Editing a minibinder against an Undibacterium N-acetyltransferase

The binder covered a patch of this N-acetyltransferase made mainly of one helix and the loop leading into it, a surface mixing small, hydrophobic and charged side chains. All structures here were modelled, so every effect on binding is a prediction, not a measurement.

Target sequence: MQTVLSQALHTPRLIVRAIQENDLPDLFKVFSDDTVTRFLPYITWEDTLAAHSWYARAREMAAQASAVQCVIVDKESSQVIGSCLLFRFDTESERCELGYALAQSHWGGGYMAEALRALLTHAFGEMGINRVEAEVDPRNPASAQLLRKLGFTQEGLLRQRWKMKGEIKDTWMFSLLRDEWQAANRPG

Starting binder, 63 residues: MRYDDRELTAEEFRKLRAFIEEHLETIEESSDAELDAFLAEHARGVVGGLRWLPYAVRLYVKR

Computed backbone of the complex, before any changes:
Amino acid sequence: MQTVLSQALHTPRLIVRAIQENDLPDLFKVFSDDTVTRFLPYITWEDTLAAHSWYARAREMAAQASAVQCVIVDKESSQVIGSCLLFRFDTESERCELGYALAQSHWGGGYMAEALRALLTHAFGEMGINRVEAEVDPRNPASAQLLRKLGFTQEGLLRQRWKMKGEIKDTWMFSLLRDEWQAANRPG
Amino acid sequence: MRYDDRELTAEEFRKLRAFIEEHLETIEESSDAELDAFLAEHARGVVGGLRWLPYAVRLYVKR
């Protein structure tokens, strides 16, 4: 199982690639917005210490082969408009987890679905992943709708799964399997 | 959505900012190895046990 994104992924409107330090100014615009961070595990970024801490953590997880942290670049503006990642790899089970966030200015335009199709194609293909998991706060139905659009199955409710930002939270567990992805995305 | 490593709280960020400001000259003058040792010894009561912390502190204070 490969856990490194060695080449950028291209879509009609987007580039999905590994994060770089010089992406942080654009990412600050994304993660300094409380509406974006409401359901994320980290607090809204108040200054560059938060941005650098987030980046340092992403670098450490990549060095430990425990996450692939990507950014989503809008080809037209060349701006970073969001992020996505694969993490919590289990090599023996060929499993990982999916996370994502998008600037509020770009919600509703199909951008995240477009980016995640590219990432999932790579995960099920070159990375050799069989099962991708995603957890969604039940209070965030837009995220659940996105996952269903991508072909994920809602497997259940995990009660009091996390303590996150001082709050105990339930999550919906979603999953997607390689055979499901390949069947739905076969050319012809 | 959750990573395997923990996120910092608002209180932890506040304490870390204050710690960095209090020790800025020591941090800026240190080598990477010296910074690692300094944080391991002096920052445990502020933010404990994070392997990425020295790198984050270095990035933040770089000029």

The binder met this patch with its N-terminal loop and its first and third helices. Each round edited the best design so far, called the baseline.

Round 1. Changing aspartate 5 to asparagine, in the binder's N-terminal loop, left predicted affinity about level. The neutral amide gave up a salt bridge and packing with the target's Arg57, kept the backbone hydrogen bond to it, and settled against Met61. The charge seemed dispensable, but the baseline stayed unchanged.

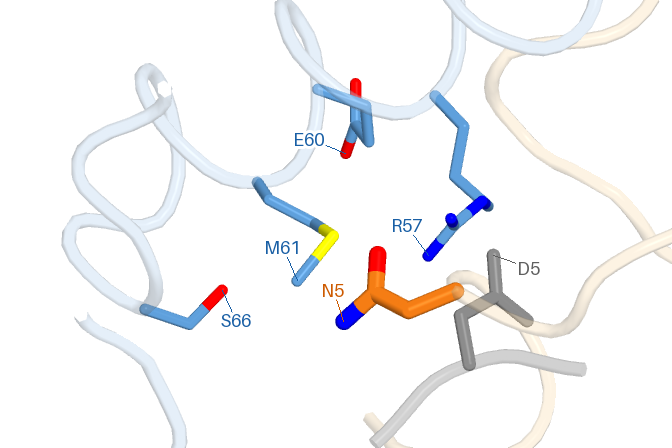
Aspartate 5 to asparagine near target Arg57 and Met61, with the old side chain gray, the new one orange and target residues blue. Only one of the repeated predictions is pictured each time, with dashes for its possible hydrogen bonds; the text follows the consensus of the predictions, so the two can differ.

Round 2. Tyrosine 55 to methionine, in the third helix, was predicted to boost binding and entered the baseline. Methionine still packed against the target's Ala56 and Arg59, but lost a hydrogen bond to Arg59 and contact with the target's own Tyr55. Lost contacts do not explain a gain; perhaps the flexible chain fitted more comfortably than the ring.

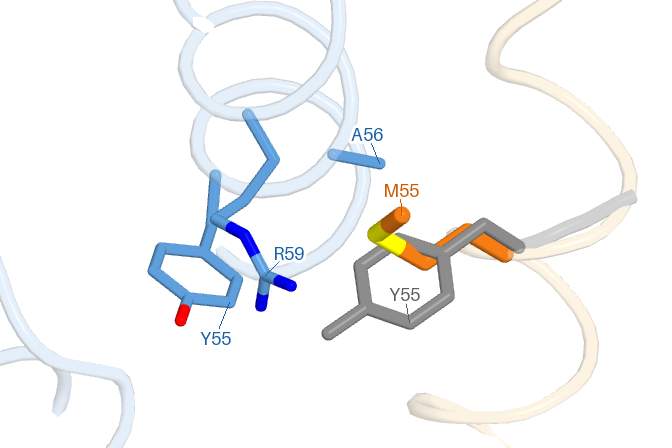
Tyrosine 55 to methionine, with target Tyr55, Ala56 and Arg59.

Round 3. With arginine 17 to threonine, in the first helix, predicted affinity fell. Arginine had formed salt bridges with the target's Glu46 and Asp47 and lain against Asp47 and Leu49. The short threonine only grazed those last two, so both charge pairing and packing were lost. Arginine stayed.

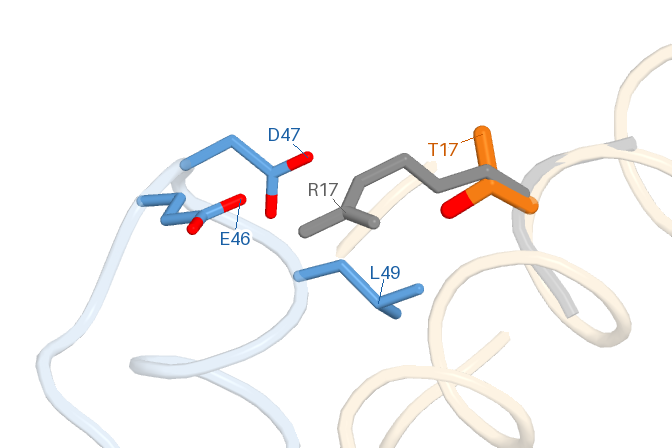
Arginine 17 to threonine, with target Glu46, Asp47 and Leu49.

Round 4. Phenylalanine 13 to arginine, also in the first helix, scored far below the baseline and was dropped. The ring had covered the target's Ile43, Leu49, Ala50 and Ser53. Arginine reached all but Ser53, yet probably paid heavily for placing a charge on a mostly hydrophobic patch.

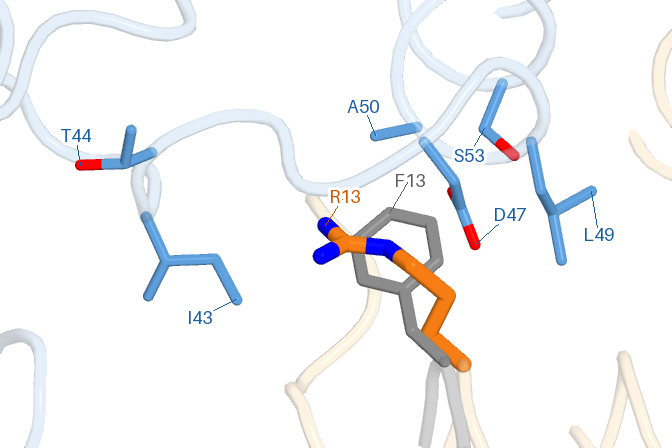
Phenylalanine 13 to arginine, with target Ile43, Leu49, Ala50 and Ser53.

Round 5. Tyrosine 3 to phenylalanine, aspartate 4 to proline and alanine 56 to aspartate together made the modelled interface deteriorate sharply, leaving no reliable placement of the binder. In the loop, Tyr3 had lacked a lasting contact and Asp4 had sat near the like-charged target Glu60. The binder's Ala56, in the third helix, had rested on target Ser53. A buried carboxylate or a stiffened loop could have been responsible, and none of the edits was kept.

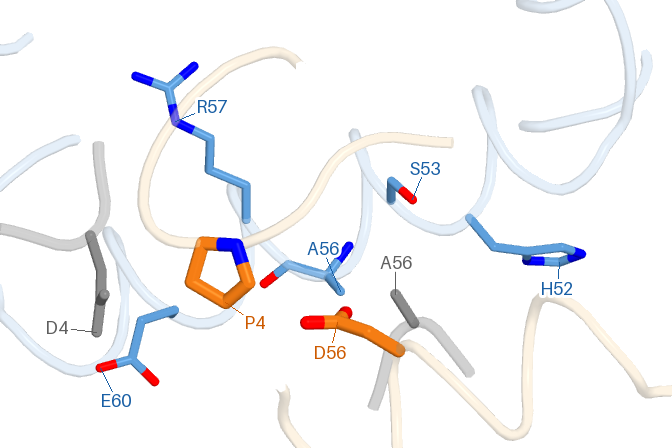
Alanine 56 to aspartate and aspartate 4 to proline, overlaid on the earlier pose near target Ser53 and Glu60.

Round 6. Alanine 56 to tyrosine alone was predicted to diminish binding severely and was discarded. Alanine's methyl group had fitted against the target's Ser53, whereas the variant found no dependable binding position. The helices probably approached too closely here to admit a ring.

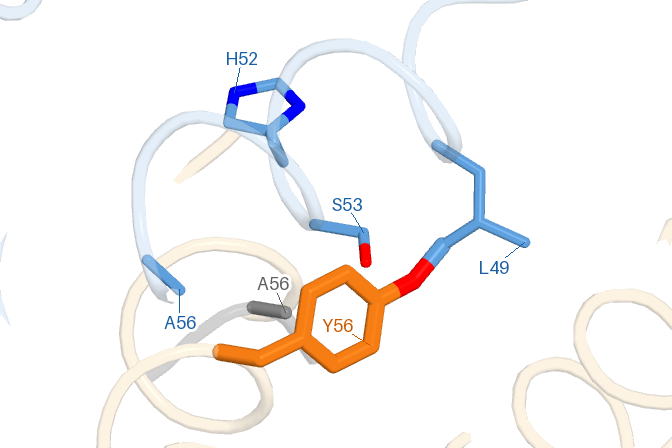
Alanine 56 to tyrosine, with target His52 and Ser53.

Round 7. Predicted affinity fell steeply with leucine 16 to glutamine, in the first helix. Leucine had packed against the target's Leu49; with a polar amide in its place, the model could not dock the binder convincingly. Leucine, which was retained, may have supported the binder's own core as well as the interface.

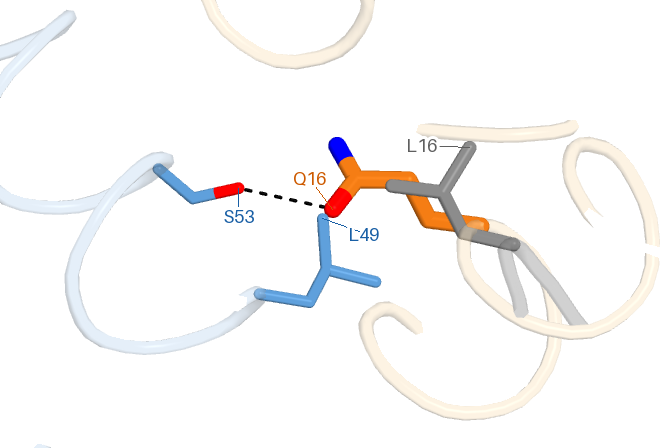
Leucine 16 to glutamine, with target Leu49 and Ser53.

Round 8. Glutamate 7 to aspartate, in the loop, scored about even with the baseline and was not adopted. The shorter acid no longer reached the target's Pro41, but kept its packing on Tyr42 and Arg57 and its salt bridge to Arg57. The lost reach apparently cost little.

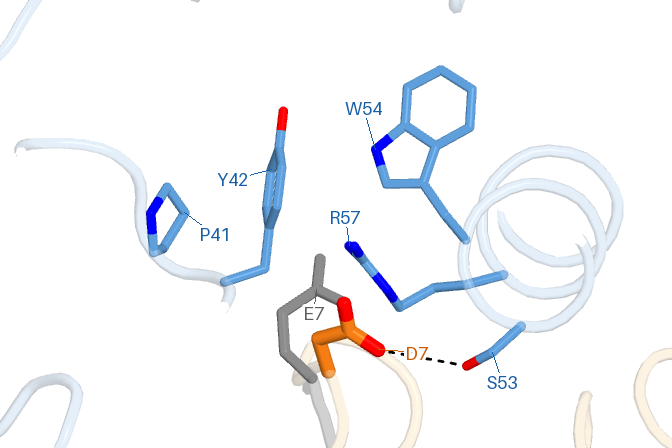
Glutamate 7 to aspartate, with target Pro41, Tyr42 and Arg57.

Round 9. Tyrosine 3 to phenylalanine, isoleucine 20 to leucine and alanine 56 to valine jointly scored below the baseline and were set aside. Phe3 gained packing on the target's Glu60 and Met61, while Leu20, in the first helix, kept Leu49 and Val56 kept Ser53. However, the binder's Trp52 lost contact with Ser53 and Glu60. Crowding by the branched valine would fit round 6, though its effect was not isolated.

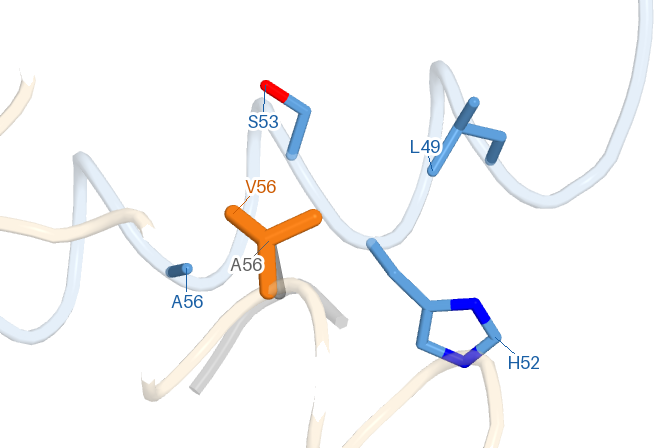
Alanine 56 to valine, with target His52 and Ser53.

Round 10. The modelled interface deteriorated when phenylalanine 13 to glutamine was paired with lysine 62 to threonine. Gln13 touched the target's Ile43 and Ala50 but lost Leu49 and Ser53. Thr62, late in the third helix, gave up a salt bridge to target Glu21. Either loss could have mattered, and neither edit was kept.

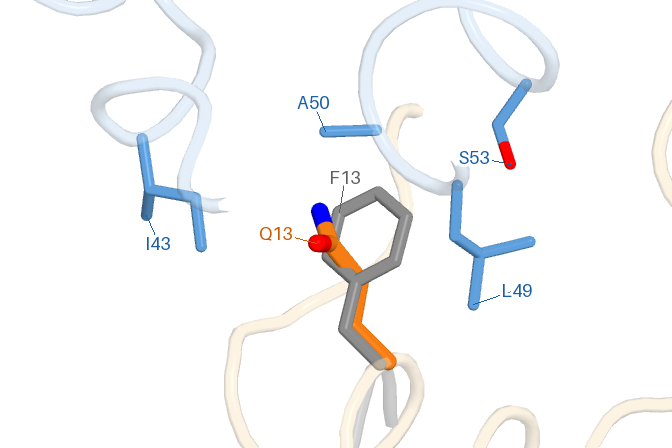
Phenylalanine 13 to glutamine, with target Ile43, Leu49, Ala50 and Ser53.

Round 11. Arginine 17 to phenylalanine was predicted to diminish binding, so arginine again remained. The ring packed on the target's Leu49 but could not pair with Glu46 or Asp47. Hydrophobic contact alone seemed a poor substitute beside these acids.

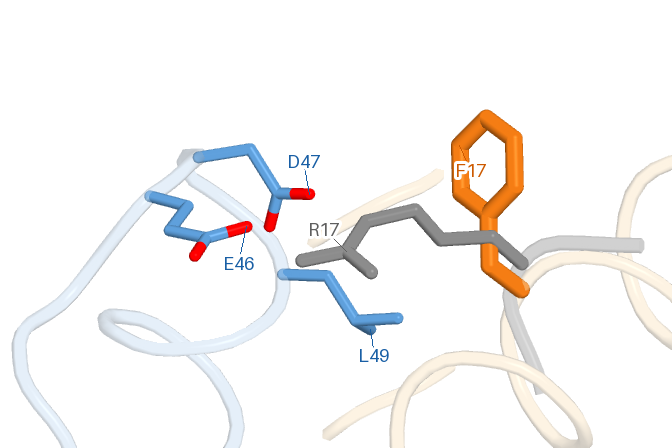
Arginine 17 to phenylalanine, with target Glu46, Asp47 and Leu49.

Round 12. With glutamate 7 to glutamine, predicted affinity rose, giving a new baseline. Glutamine preserved packing on the target's Pro41, Tyr42 and Arg57 without the salt bridge. A neutral amide may have been cheaper to shield from water there, although the contacts alone did not account for the gain.

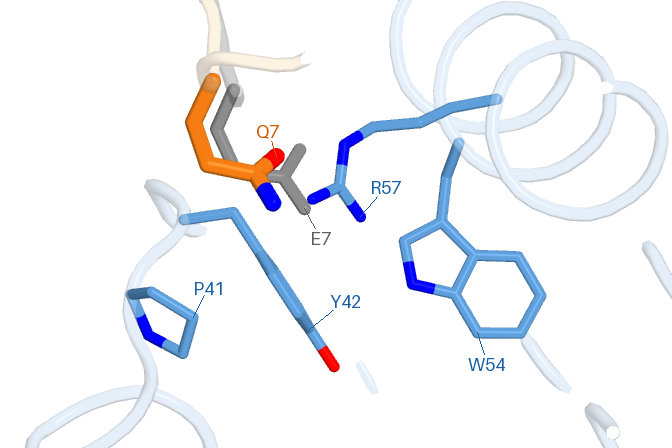
Glutamate 7 to glutamine, with target Pro41, Tyr42 and Arg57.

Round 13. Tyrosine 60 to tryptophan, in the third helix, scored below the baseline and was not kept. The larger ring retained the target's Thr48 and Leu49, adding a hydrogen bond to Thr48 and packing on His52. Elsewhere, the binder's Tyr3 reached target Met61. These extra contacts left the decline unexplained.

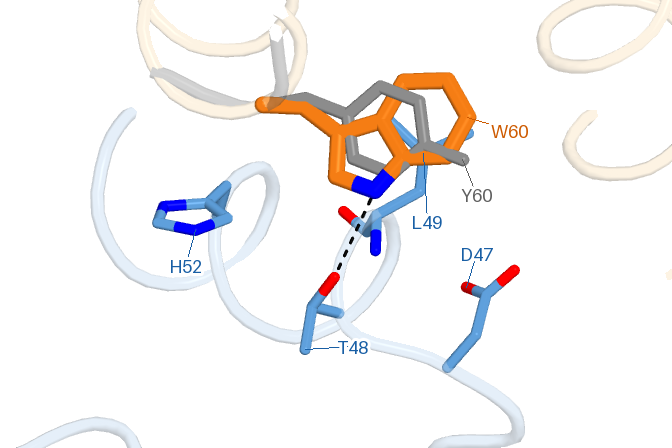
Tyrosine 60 to tryptophan, with target Thr48, Leu49 and His52.

Round 14. Arginine 2 to serine, aspartate 5 to asparagine and tryptophan 52 to tyrosine together improved the modelled interface, and all were carried forward. Ser2 lost a faint contact with the target's Gln64, while Asn5 hydrogen-bonded to Gln64 and kept its backbone bond to Arg57. Tyr52, in the third helix, held Ser53, Ala56 and Arg57 of the target but lost Glu60. Asn5 alone had made little difference on the starting design, and no single edit could be credited.

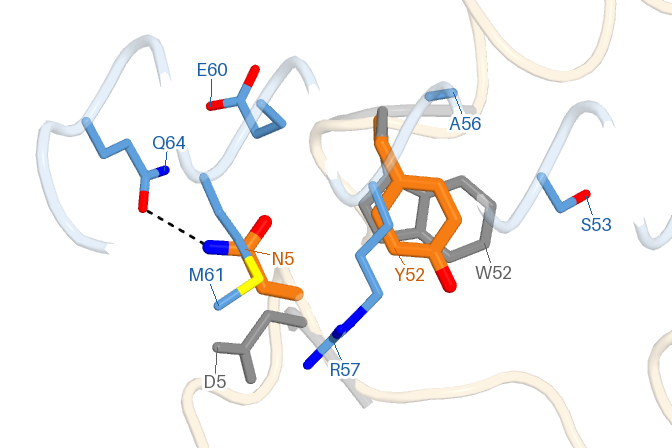
Tryptophan 52 to tyrosine and aspartate 5 to asparagine, with target Ser53, Arg57, Glu60 and Gln64.

Round 15. Glutamine 7 to glycine, phenylalanine 13 to glutamate and tyrosine 52 to histidine scored far below the baseline and were discarded. No trustworthy complex emerged. Glycine removed the side chain lying on target Tyr42 and Arg57, glutamate brought charge to the patch around Leu49, and histidine shrank the ring over Ser53. Glu13 was a likely contributor, given round 4, but was not tested alone.

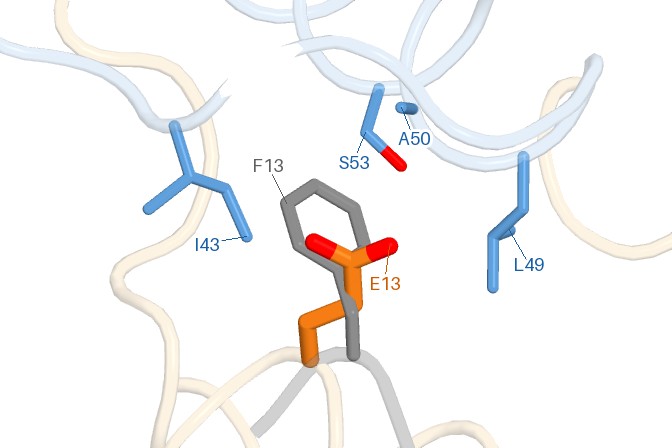
Phenylalanine 13 to glutamate, with target Ile43, Leu49, Ala50 and Ser53.

Round 16. Glutamine 7 to tyrosine with arginine 17 to histidine was predicted to boost binding, and both joined the baseline. Tyr7 packed on the target's Pro41, Tyr42 and Arg57 and hydrogen-bonded to Arg57. His17 kept Leu49 but lost the salt bridges to Glu46 and Asp47. Since other replacements of Arg17 had scored lower, tyrosine plausibly supplied the gain, though the edits were never separated.

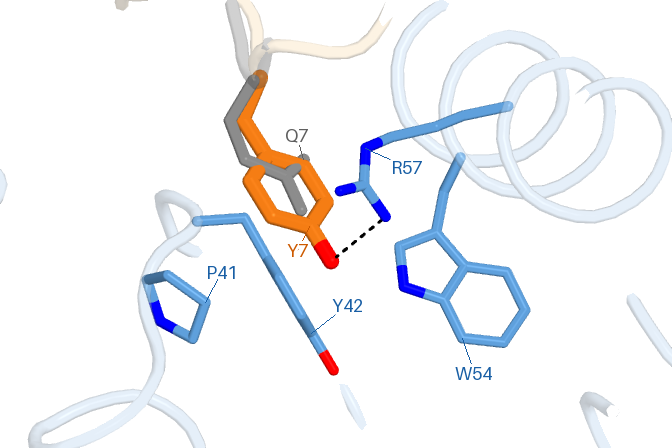
Glutamine 7 to tyrosine, with target Pro41, Tyr42 and Arg57.

That design was the best overall, scoring far above the start with a confidently modelled interface. It carried Ser2, Asn5, Tyr7, His17, Tyr52 and Met55.

Final binder: MSYDNRYLTAEEFRKLHAFIEEHLETIEESSDAELDAFLAEHARGVVGGLRYLPMAVRLYVKR

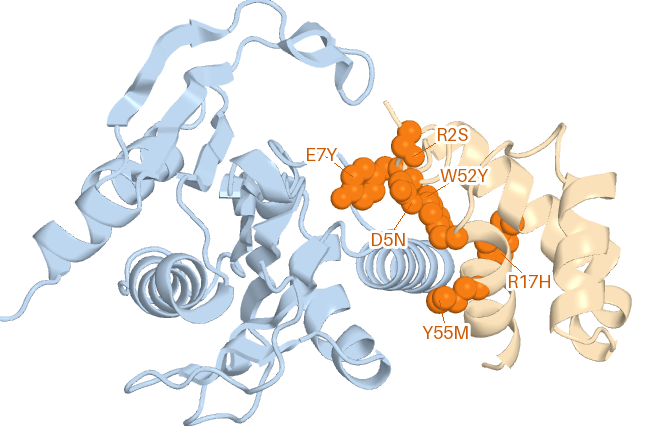
The final complex, target pale blue and binder pale orange, with side chains that differ from the start as orange spheres.

The predictions favored a hydrophobic cover over the target's Leu49, built from the binder's Phe13, Leu16, Ile20 and Tyr60, with a small residue at binder position 56 facing Ser53. Around the target's Arg57, they favored neutral packing and hydrogen bonding: glutamine or tyrosine at position 7, with Asn5 and Tyr52 accepted alongside. Methionine was preferred to tyrosine at position 55. The binder's Arg51 salt bridge to target Glu60 and Leu59 packing on target His52 and Tyr55 persisted but went untested.

The predictions disfavored charged or polar residues at binder positions 13 and 16, bulk at 56 and tryptophan at 60. At position 17, arginine outscored threonine and phenylalanine, while histidine succeeded only in the company of Tyr7.